Q: What is the target, and where does the binder sit?

A: It is a DUF465 domain-containing protein from Rickettsiales, possibly just one domain. The binder, an antibody Fv, sits on a mostly helical site, where an acidic stretch adjoins a leucine patch edged by basic residues. Every structure and binding effect here comes from a model's predictions, with nothing measured.

Q: Here is the target: MSMSYIPPKDMHLDELKQEHSDLNELIDDSEKNKNLSEFTIQKLKKRKLFLKDKISNLSTKLYPDIIA

And the starting Fv: VH: EVQLVQSGAEVKKPGESLRISCKGSGYNFTIYPLSWVRQMPGKGLEWMGRIYPRFSITNYSPSFQGHVTLSADKSISTAYLQWSSLKASDTAIYYCARILNIKHKMLASWGQGTLVTVSS VL: DIQMTQSPSSLSASVGDRVTITCRASQSISDYLNWYQQKPGKAPKLLIYAASNLASGVPSRFSGRLSGTDFTLTISSLQPEDFATYYCQQSKDYPFTFGQGTKVEIK

Predicted starting complex, target first:
Amino acid sequence: MSMSYIPPKDMHLDELKQEHSDLNELIDDSEKNKNLSEFTIQKLKKRKLFLKDKISNLSTKLYPDIIA
Amino acid sequence: EVQLVQSGAEVKKPGESLRISCKGSGYNFTIYPLSWVRQMPGKGLEWMGRIYPRFSITNYSPSFQGHVTLSADKSISTAYLQWSSLKASDTAIYYCARILNIKHKMLASWGQGTLVTVSS
Amino acid sequence: DIQMTQSPSSLSASVGDRVTITCRASQSISDYLNWYQQKPGKAPKLLIYAASNLASGVPSRFSGRLSGTDFTLTISSLQPEDFATYYCQQSKDYPFTFGQGTKVEIK
């Protein structure tokens, strides 16, 4: 199944940021080189949005006094 | 700790197929791109390509496009490098390495290498 | 493709010497330049990332700097374990490309 490894909280946020950065690169590359189908690009964009929301929500939990 | 363990050495003949593997542990295999690097005997390092395991999205160096196939099986945290028809010039050591994009796309963790010998 | 021109291809040095290896990028790569050390029969090992940052566990005698598209790796006082081949690698754009390597040998 998905994860046999559970990182520390700081590592988990860093992993989400890592994947978000990778998706940006993949989307930018697809626009330059036209190497991905429109369907695949949509999957990348959907995953990117999901990660953005997760990063925001996790940042809120780790640093709740920043939001108020 | 992060470990990349590659499959053992191979001795093949030209025209044969081959798939070698790289198993990752100690990190979330699904979200980090993984590269393959070739080193021919007595030569430098050549980047072959990388795969993003979550969606199996690949990018190949032009020198290897069409000659090799990168794939991954997320369920066992394993990446593969595959030839459908080996050439004698494929004789080399092949390394897998994990890309850390947030740290300037460095190749931080390397497998031990797999020697592939292709000769008549 | 971004080409990396590494020099010298080899050099001979004595323990205690200051050693400098250079790489030049064919176009701007900002600080997206990494350095690796490889000993015979071993996988490459990351030494420096982002042009100037030492990787974990790398001794402080190693340093990197950049000026424009010119990048240098310096070993301030060569030790016996530093005799190896060194590679630069640009990570600005795919395909990633390596310099040709610099073999550092005992004089």

How are residues named?

A: Numbering is sequential along each chain. H: and L: mark the binder's heavy and light chains, and unprefixed residues are the target's. The baseline is the best design so far.

Q: What does aspartate in place of H:Ile31, in CDR-H1, do?

A: It is predicted to be deleterious. Isoleucine rests against Glu15 and Glu19, whereas the variant has no reliable pose. A carboxylate there is probably repelled by both glutamates.

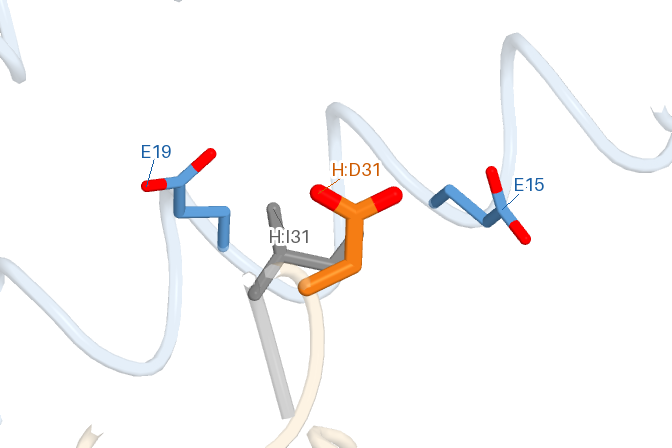
Aspartate in place of H:Ile31, overlaid on the earlier pose near Glu15 and Glu19, with the old side chain gray, the new orange and target residues blue. These views use one predicted model apiece and draw its polar contacts as dashes; the description keeps to bonds found in a majority of the models.

Q: And glycine for H:Arg54 in CDR-H2, with tyrosine for H:Ile99 in CDR-H3?

A: The pair is expected to hurt, and the model cannot place the variant confidently. Glycine gives up a salt bridge to Glu19, while tyrosine adds bulk where isoleucine only grazes Gln18. Either could be responsible.

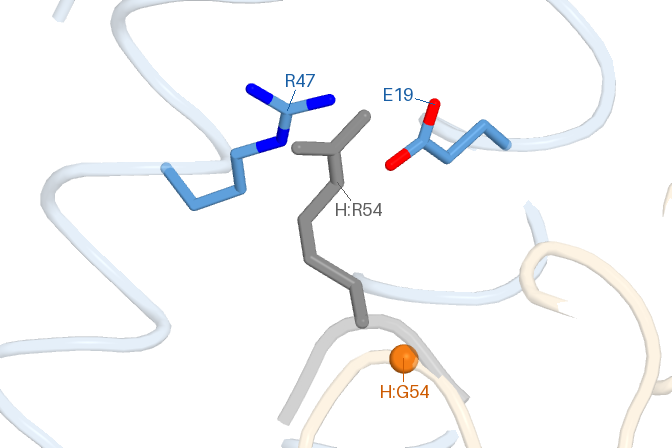
Glycine in place of H:Arg54, with Glu19 and Arg47.

Q: Asparagine in place of H:Ile31, and tryptophan in place of H:Tyr52 in CDR-H2?

A: This variant is less likely to bind, by the model. The original tyrosine hydrogen-bonds to Glu19 and lies against Leu23 and Leu26. Losing its hydroxyl or the isoleucine's packing may matter, but no dependable pose emerges to tell.

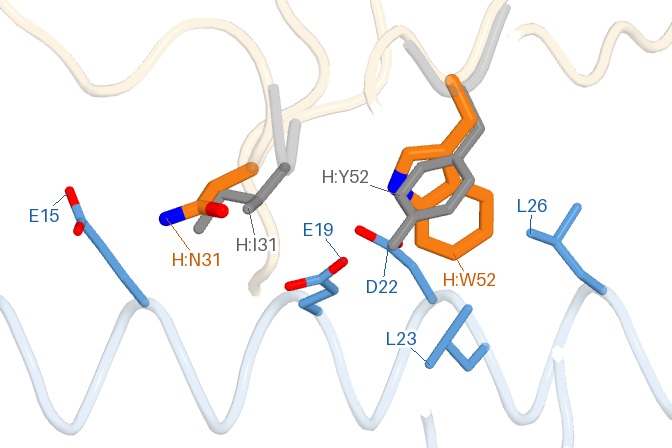
Asparagine at H:31 and tryptophan at H:52, overlaid on the earlier pose near Glu15, Glu19, Asp22, Leu23 and Leu26.

Q: What about isoleucine in place of H:Asn28, in CDR-H1?

A: It is predicted to be neutral, so the baseline stays. Asparagine brushes Tyr5 and isoleucine brushes Glu15, suggesting a peripheral position.

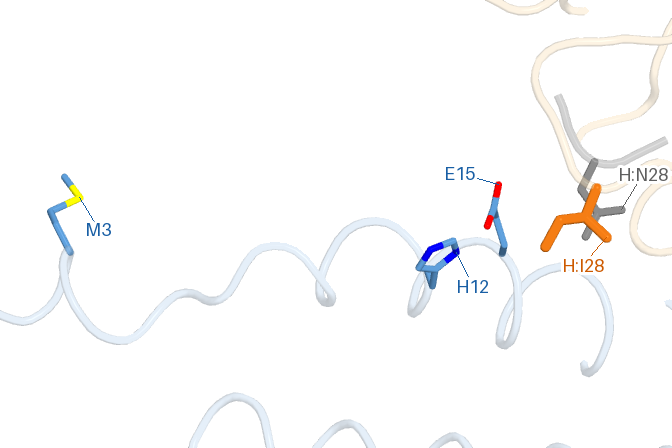
Isoleucine in place of H:Asn28, with Met3, His12 and Glu15.

Q: Leucine in place of H:Tyr32 in CDR-H1, with arginine in place of L:Tyr94 in CDR-L3?

A: The calculation favors this variant, which becomes the baseline. Leucine keeps the contact with Gln18 but loses Glu15. Where L:Tyr94 hardly reaches Glu25, arginine forms salt bridges to Glu25 and Asp29, and H:Arg50 now pairs with Glu25 too. Charge complementarity is a plausible cause, though neither substitution is tested alone.

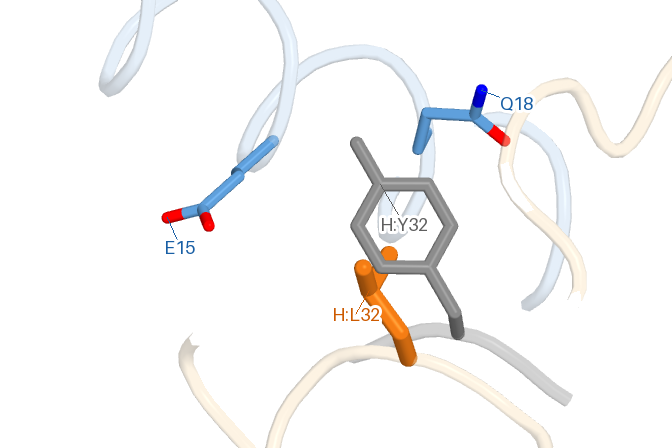
Leucine in place of H:Tyr32, with Glu15 and Gln18.

Q: Lysine for H:Pro33 in CDR-H1, plus asparagine for H:Phe55 and threonine for H:Ile57 in CDR-H2?

A: Together they are predicted to be strongly deleterious, leaving no trustworthy pose. In the baseline, proline meets Asp22, phenylalanine lies against Lys43, Leu44 and Arg47, and isoleucine covers Leu26, Leu36 and Leu44. Polar replacements probably suit that leucine patch poorly, although the lysine may contribute.

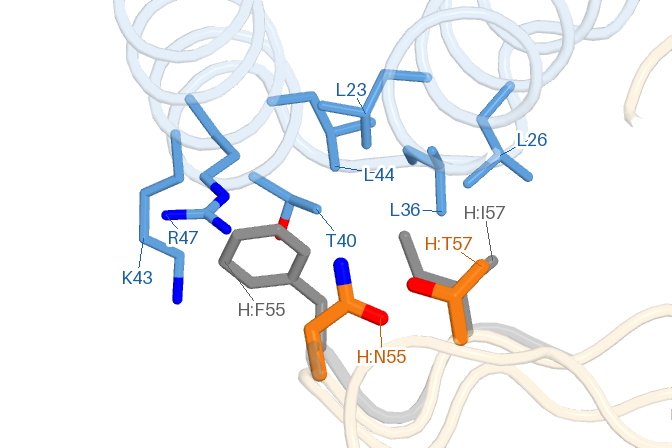
Asparagine at H:55 and threonine at H:57, overlaid on the earlier pose near Leu26, Leu36, Lys43, Leu44 and Arg47.

Q: Tryptophan for H:Asn28, leucine for H:Ile31 and asparagine for H:Tyr52?

A: These are expected to hurt badly, and the pose becomes uncertain. H:Asn28 offers little contact, but H:Ile31 leans on Glu15 and Glu19, and H:Tyr52 on Asp22 and Leu26. Losing the aromatic ring is one possible cause.

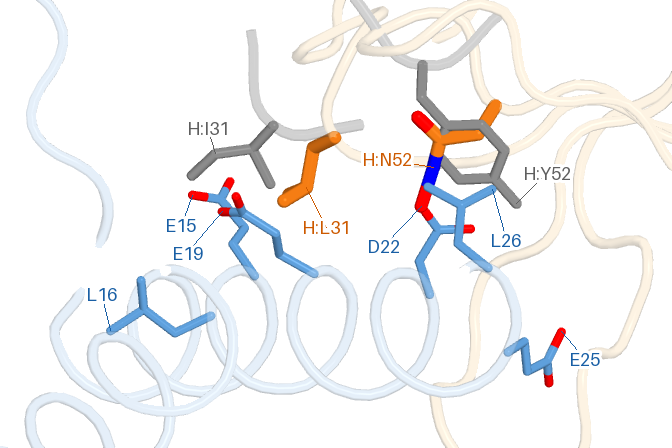
Leucine at H:31 and asparagine at H:52, with Glu15, Glu19, Asp22 and Leu26.

Q: Phenylalanine in place of H:Met106, in CDR-H3?

A: The prediction is essentially unchanged, as is the baseline. Neither side chain touches the target consistently, though H:Asn101 gains some packing against Gln18.

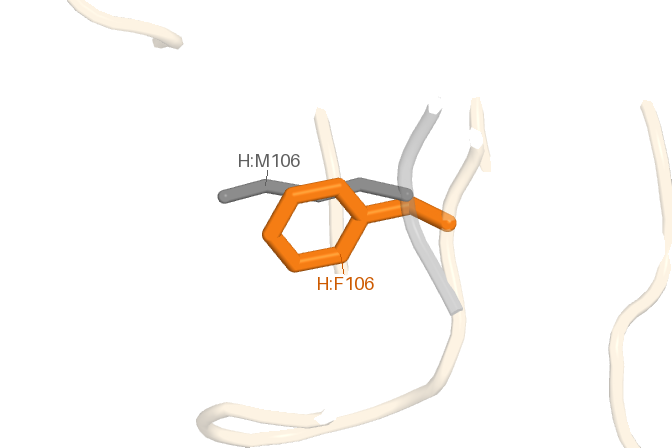
Phenylalanine in place of H:Met106, with no target residue close enough to draw.

Q: Leucine in place of H:Phe55?

A: The calculation disfavors it and finds no convincing pose. Leucine is still hydrophobic, so the ring's broad, flat surface may be what fits Leu44 and the long side chains of Lys43 and Arg47.

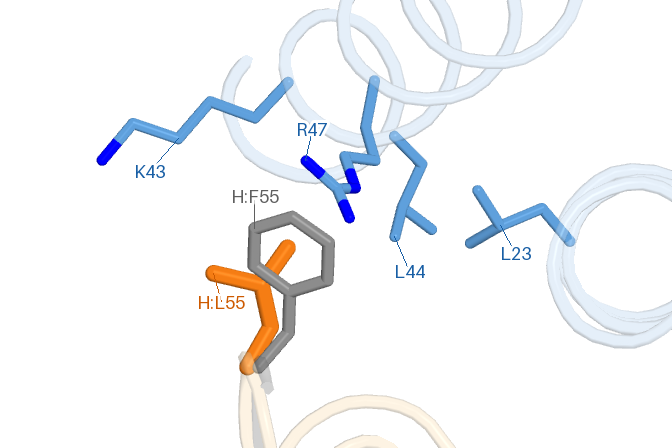
Leucine in place of H:Phe55, with Leu23, Lys43, Leu44 and Arg47.

Q: Valine for H:Ile31, tyrosine back in place of H:Leu32, and leucine for H:Ile99?

A: This set is predicted to be beneficial and is carried forward. Valine touches Glu15 and Gln18 instead of Glu15 and Glu19, and tyrosine regains Glu15. H:Leu99 makes a backbone hydrogen bond to Gln18, where isoleucine had no steady contact, and H:Arg54 adds packing on Glu19. The loops seem to sit more snugly, but no single substitution can be credited.

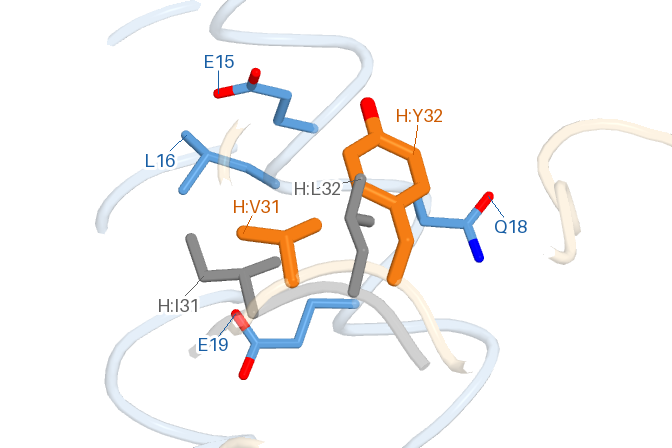
Valine at H:31 and tyrosine at H:32, with Glu15, Leu16, Gln18 and Glu19.

Q: Phenylalanine for H:Gly26 in CDR-H1, arginine for H:Pro33 and tryptophan for H:Tyr52?

A: The model rates this variant less likely to bind. Phenylalanine, like glycine, only skims the target near Tyr5. Arginine adds salt bridges to Asp22 and Glu25, and tryptophan extends the packing from Leu26 to Glu19, Asp22 and Leu23. These richer contacts do not explain the decline.

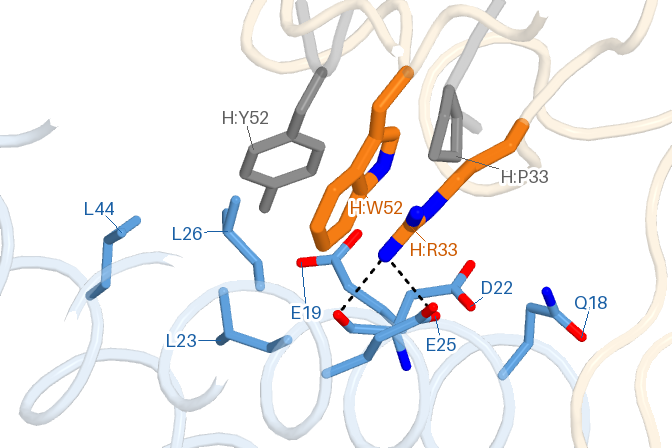
Arginine at H:33 and tryptophan at H:52, with Glu19, Asp22, Leu23, Glu25 and Leu26.

Q: Lysine in place of H:Pro33, with glutamine in place of H:Arg54?

A: They are heavily disfavored by the calculation, and no pose is credible. Glutamine cannot keep the salt bridge to Glu19, although it removes a like charge beside Arg47. Replacing the proline at Asp22 may also loosen the loop.

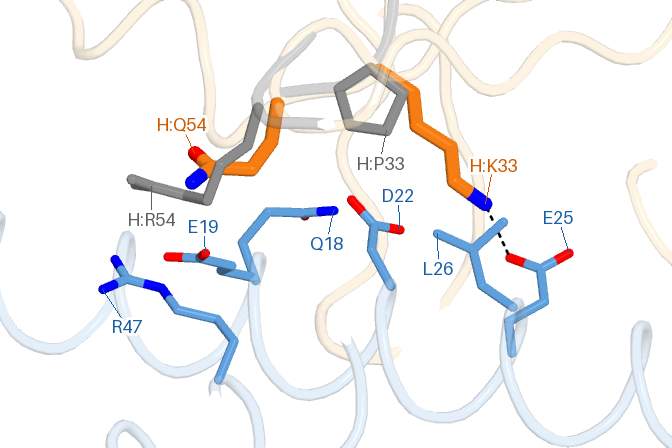
Lysine at H:33 and glutamine at H:54, with Glu19, Asp22 and Arg47.

Q: Tyrosine in place of H:Ile57?

A: It is expected to hurt considerably. Tyrosine keeps Leu26 and Leu36, reaches Ser30 and hydrogen-bonds to Asp29 and Asn35, but loses Leu44. Meanwhile H:Phe55 leaves Arg47 for Leu23 and Leu26. The larger side chain apparently disturbs how the loop fits the leucine patch.

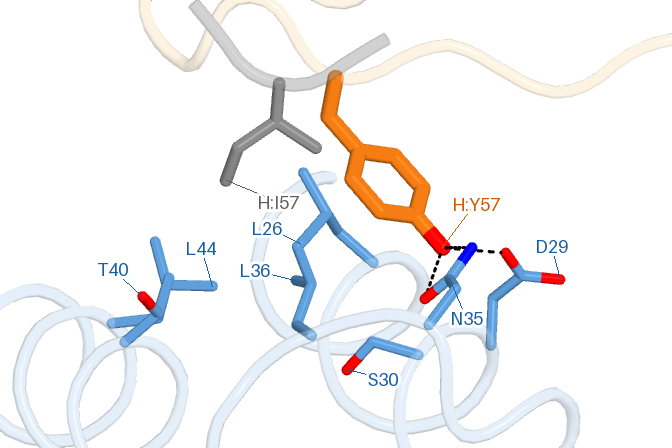
Tyrosine in place of H:Ile57, with Leu26, Asp29, Ser30, Asn35, Leu36 and Leu44.

Q: Serine for H:Val31, glutamate for H:Tyr32, and tyrosine for H:Asn101 in CDR-H3?

A: The combination is predicted to be deleterious. Serine trades packing on Glu15 and Gln18 for a hydrogen bond to Glu19. The new tyrosine lies along Ser21, Asp22 and Glu25, hydrogen-bonding to Glu25 instead of Asp22. Glutamate replaces ring packing with a negative charge near Glu15, which may outweigh any gains.

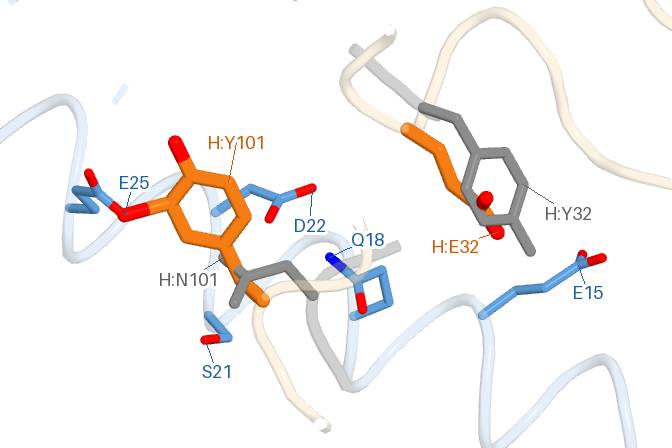
Glutamate at H:32 and tyrosine at H:101, with Glu15, Gln18, Ser21, Asp22 and Glu25.

Q: Threonine in place of L:Phe96, in CDR-L3?

A: The model finds it about neutral, and the baseline stands. A faint contact with Glu25 disappears, while heavy-chain gains and losses around Gln18 and Asp22 seem to cancel.

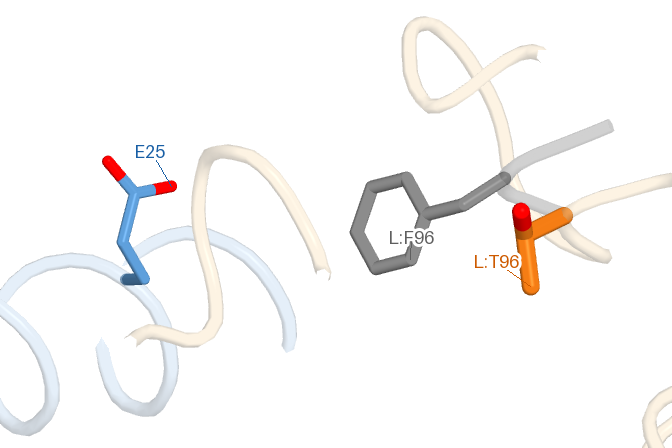
Threonine in place of L:Phe96, with Glu25.

Q: Arginine in place of H:Asn101?

A: This variant is much less likely to bind, by the model. The backbone hydrogen bond to Gln18 survives, but the bond to Asp22 goes, and H:Val31 loses Gln18. Despite the nearby acids, arginine forms no salt bridge, perhaps because it is too long for this spot.

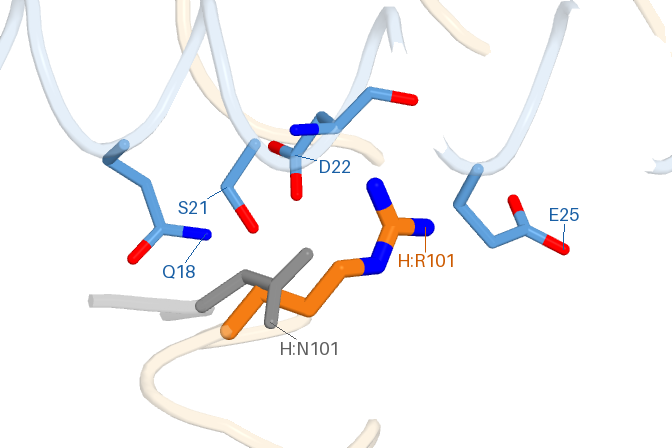
Arginine in place of H:Asn101, with Gln18, Ser21, Asp22 and Glu25.

Q: Asparagine in place of H:Arg50, in CDR-H2?

A: It is expected to help, and joins the baseline. The salt bridge to Glu25 is lost and asparagine makes no lasting contact, but H:Ile102 gains a backbone hydrogen bond to Ser21. With H:Lys105 and L:Arg94 close by, removing a positive charge may relieve crowding and let CDR-H3 settle.

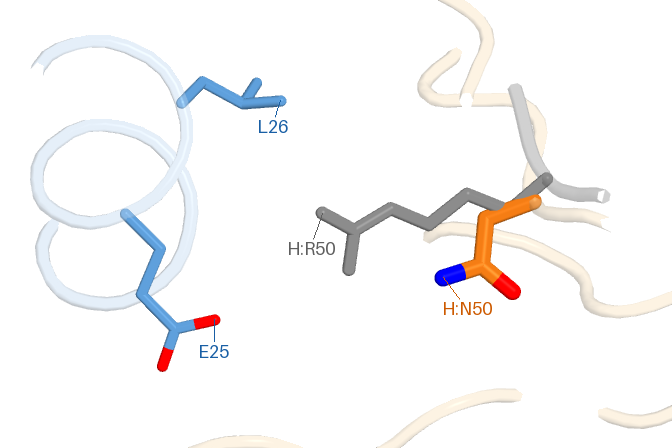
Asparagine in place of H:Arg50, with Glu25 and Leu26.

Q: Aspartate in place of H:Ile57?

A: It is predicted to be highly deleterious, with no reliable pose. Isoleucine rests on Leu26 and Leu44, where burying a carboxylate would probably be costly.

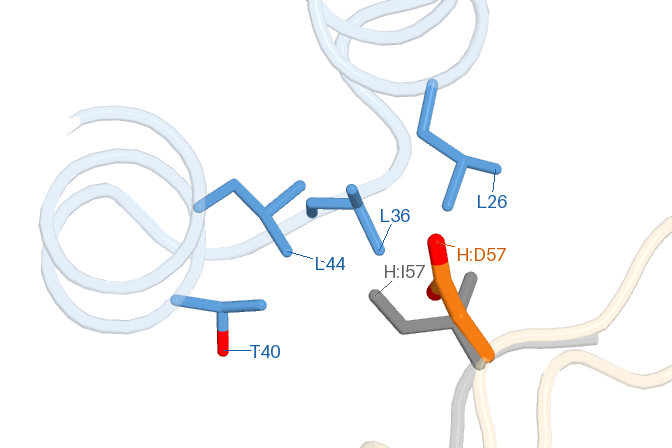
Aspartate in place of H:Ile57, overlaid on the earlier pose near Leu26, Leu36, Thr40 and Leu44.

Q: Which design comes out best?

A: The one carrying H:Val31, H:Asn50, H:Leu99 and L:Arg94. The calculation favors it greatly over the start and models its interface confidently. Its sequence is: VH: EVQLVQSGAEVKKPGESLRISCKGSGYNFTVYPLSWVRQMPGKGLEWMGNIYPRFSITNYSPSFQGHVTLSADKSISTAYLQWSSLKASDTAIYYCARLLNIKHKMLASWGQGTLVTVSS VL: DIQMTQSPSSLSASVGDRVTITCRASQSISDYLNWYQQKPGKAPKLLIYAASNLASGVPSRFSGRLSGTDFTLTISSLQPEDFATYYCQQSKDRPFTFGQGTKVEIK

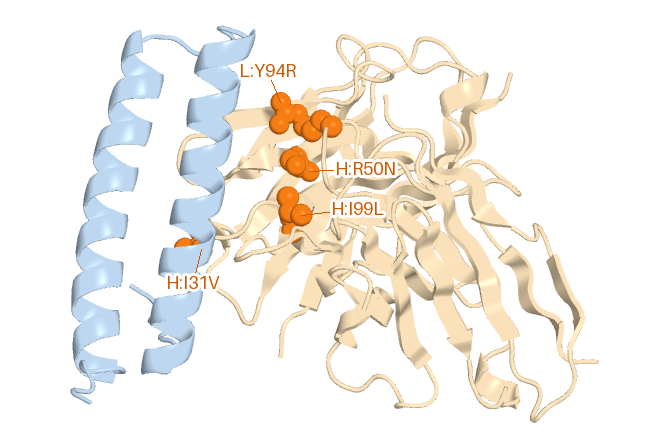
The final complex, with the target pale blue, the binder pale orange and side chains that differ from the start as orange spheres.

Q: So what does this target want from a binder?

A: On the leucine patch, the predictions favor an aromatic ring at H:55 and a compact hydrophobic side chain at H:57. Along the acidic stretch, they favor valine at H:31 and tyrosine at H:32 against Glu15 and Gln18, and asparagine at H:101 for hydrogen bonding to Asp22. Backbone bonds from H:99, H:101 and H:102 hold Gln18 and Ser21. H:Pro33, H:Tyr52 and H:Arg54 look worth keeping, though they are only replaced in combinations.

Positive charge is favored selectively, with H:Arg54 at Glu19, H:Lys105 at Glu25 and L:Arg94 at Asp29. The predictions argue against arginine at H:50 or H:101, acidic residues facing Glu15, and aspartate or tyrosine at H:57. Extra contacts alone do not ensure better predicted binding.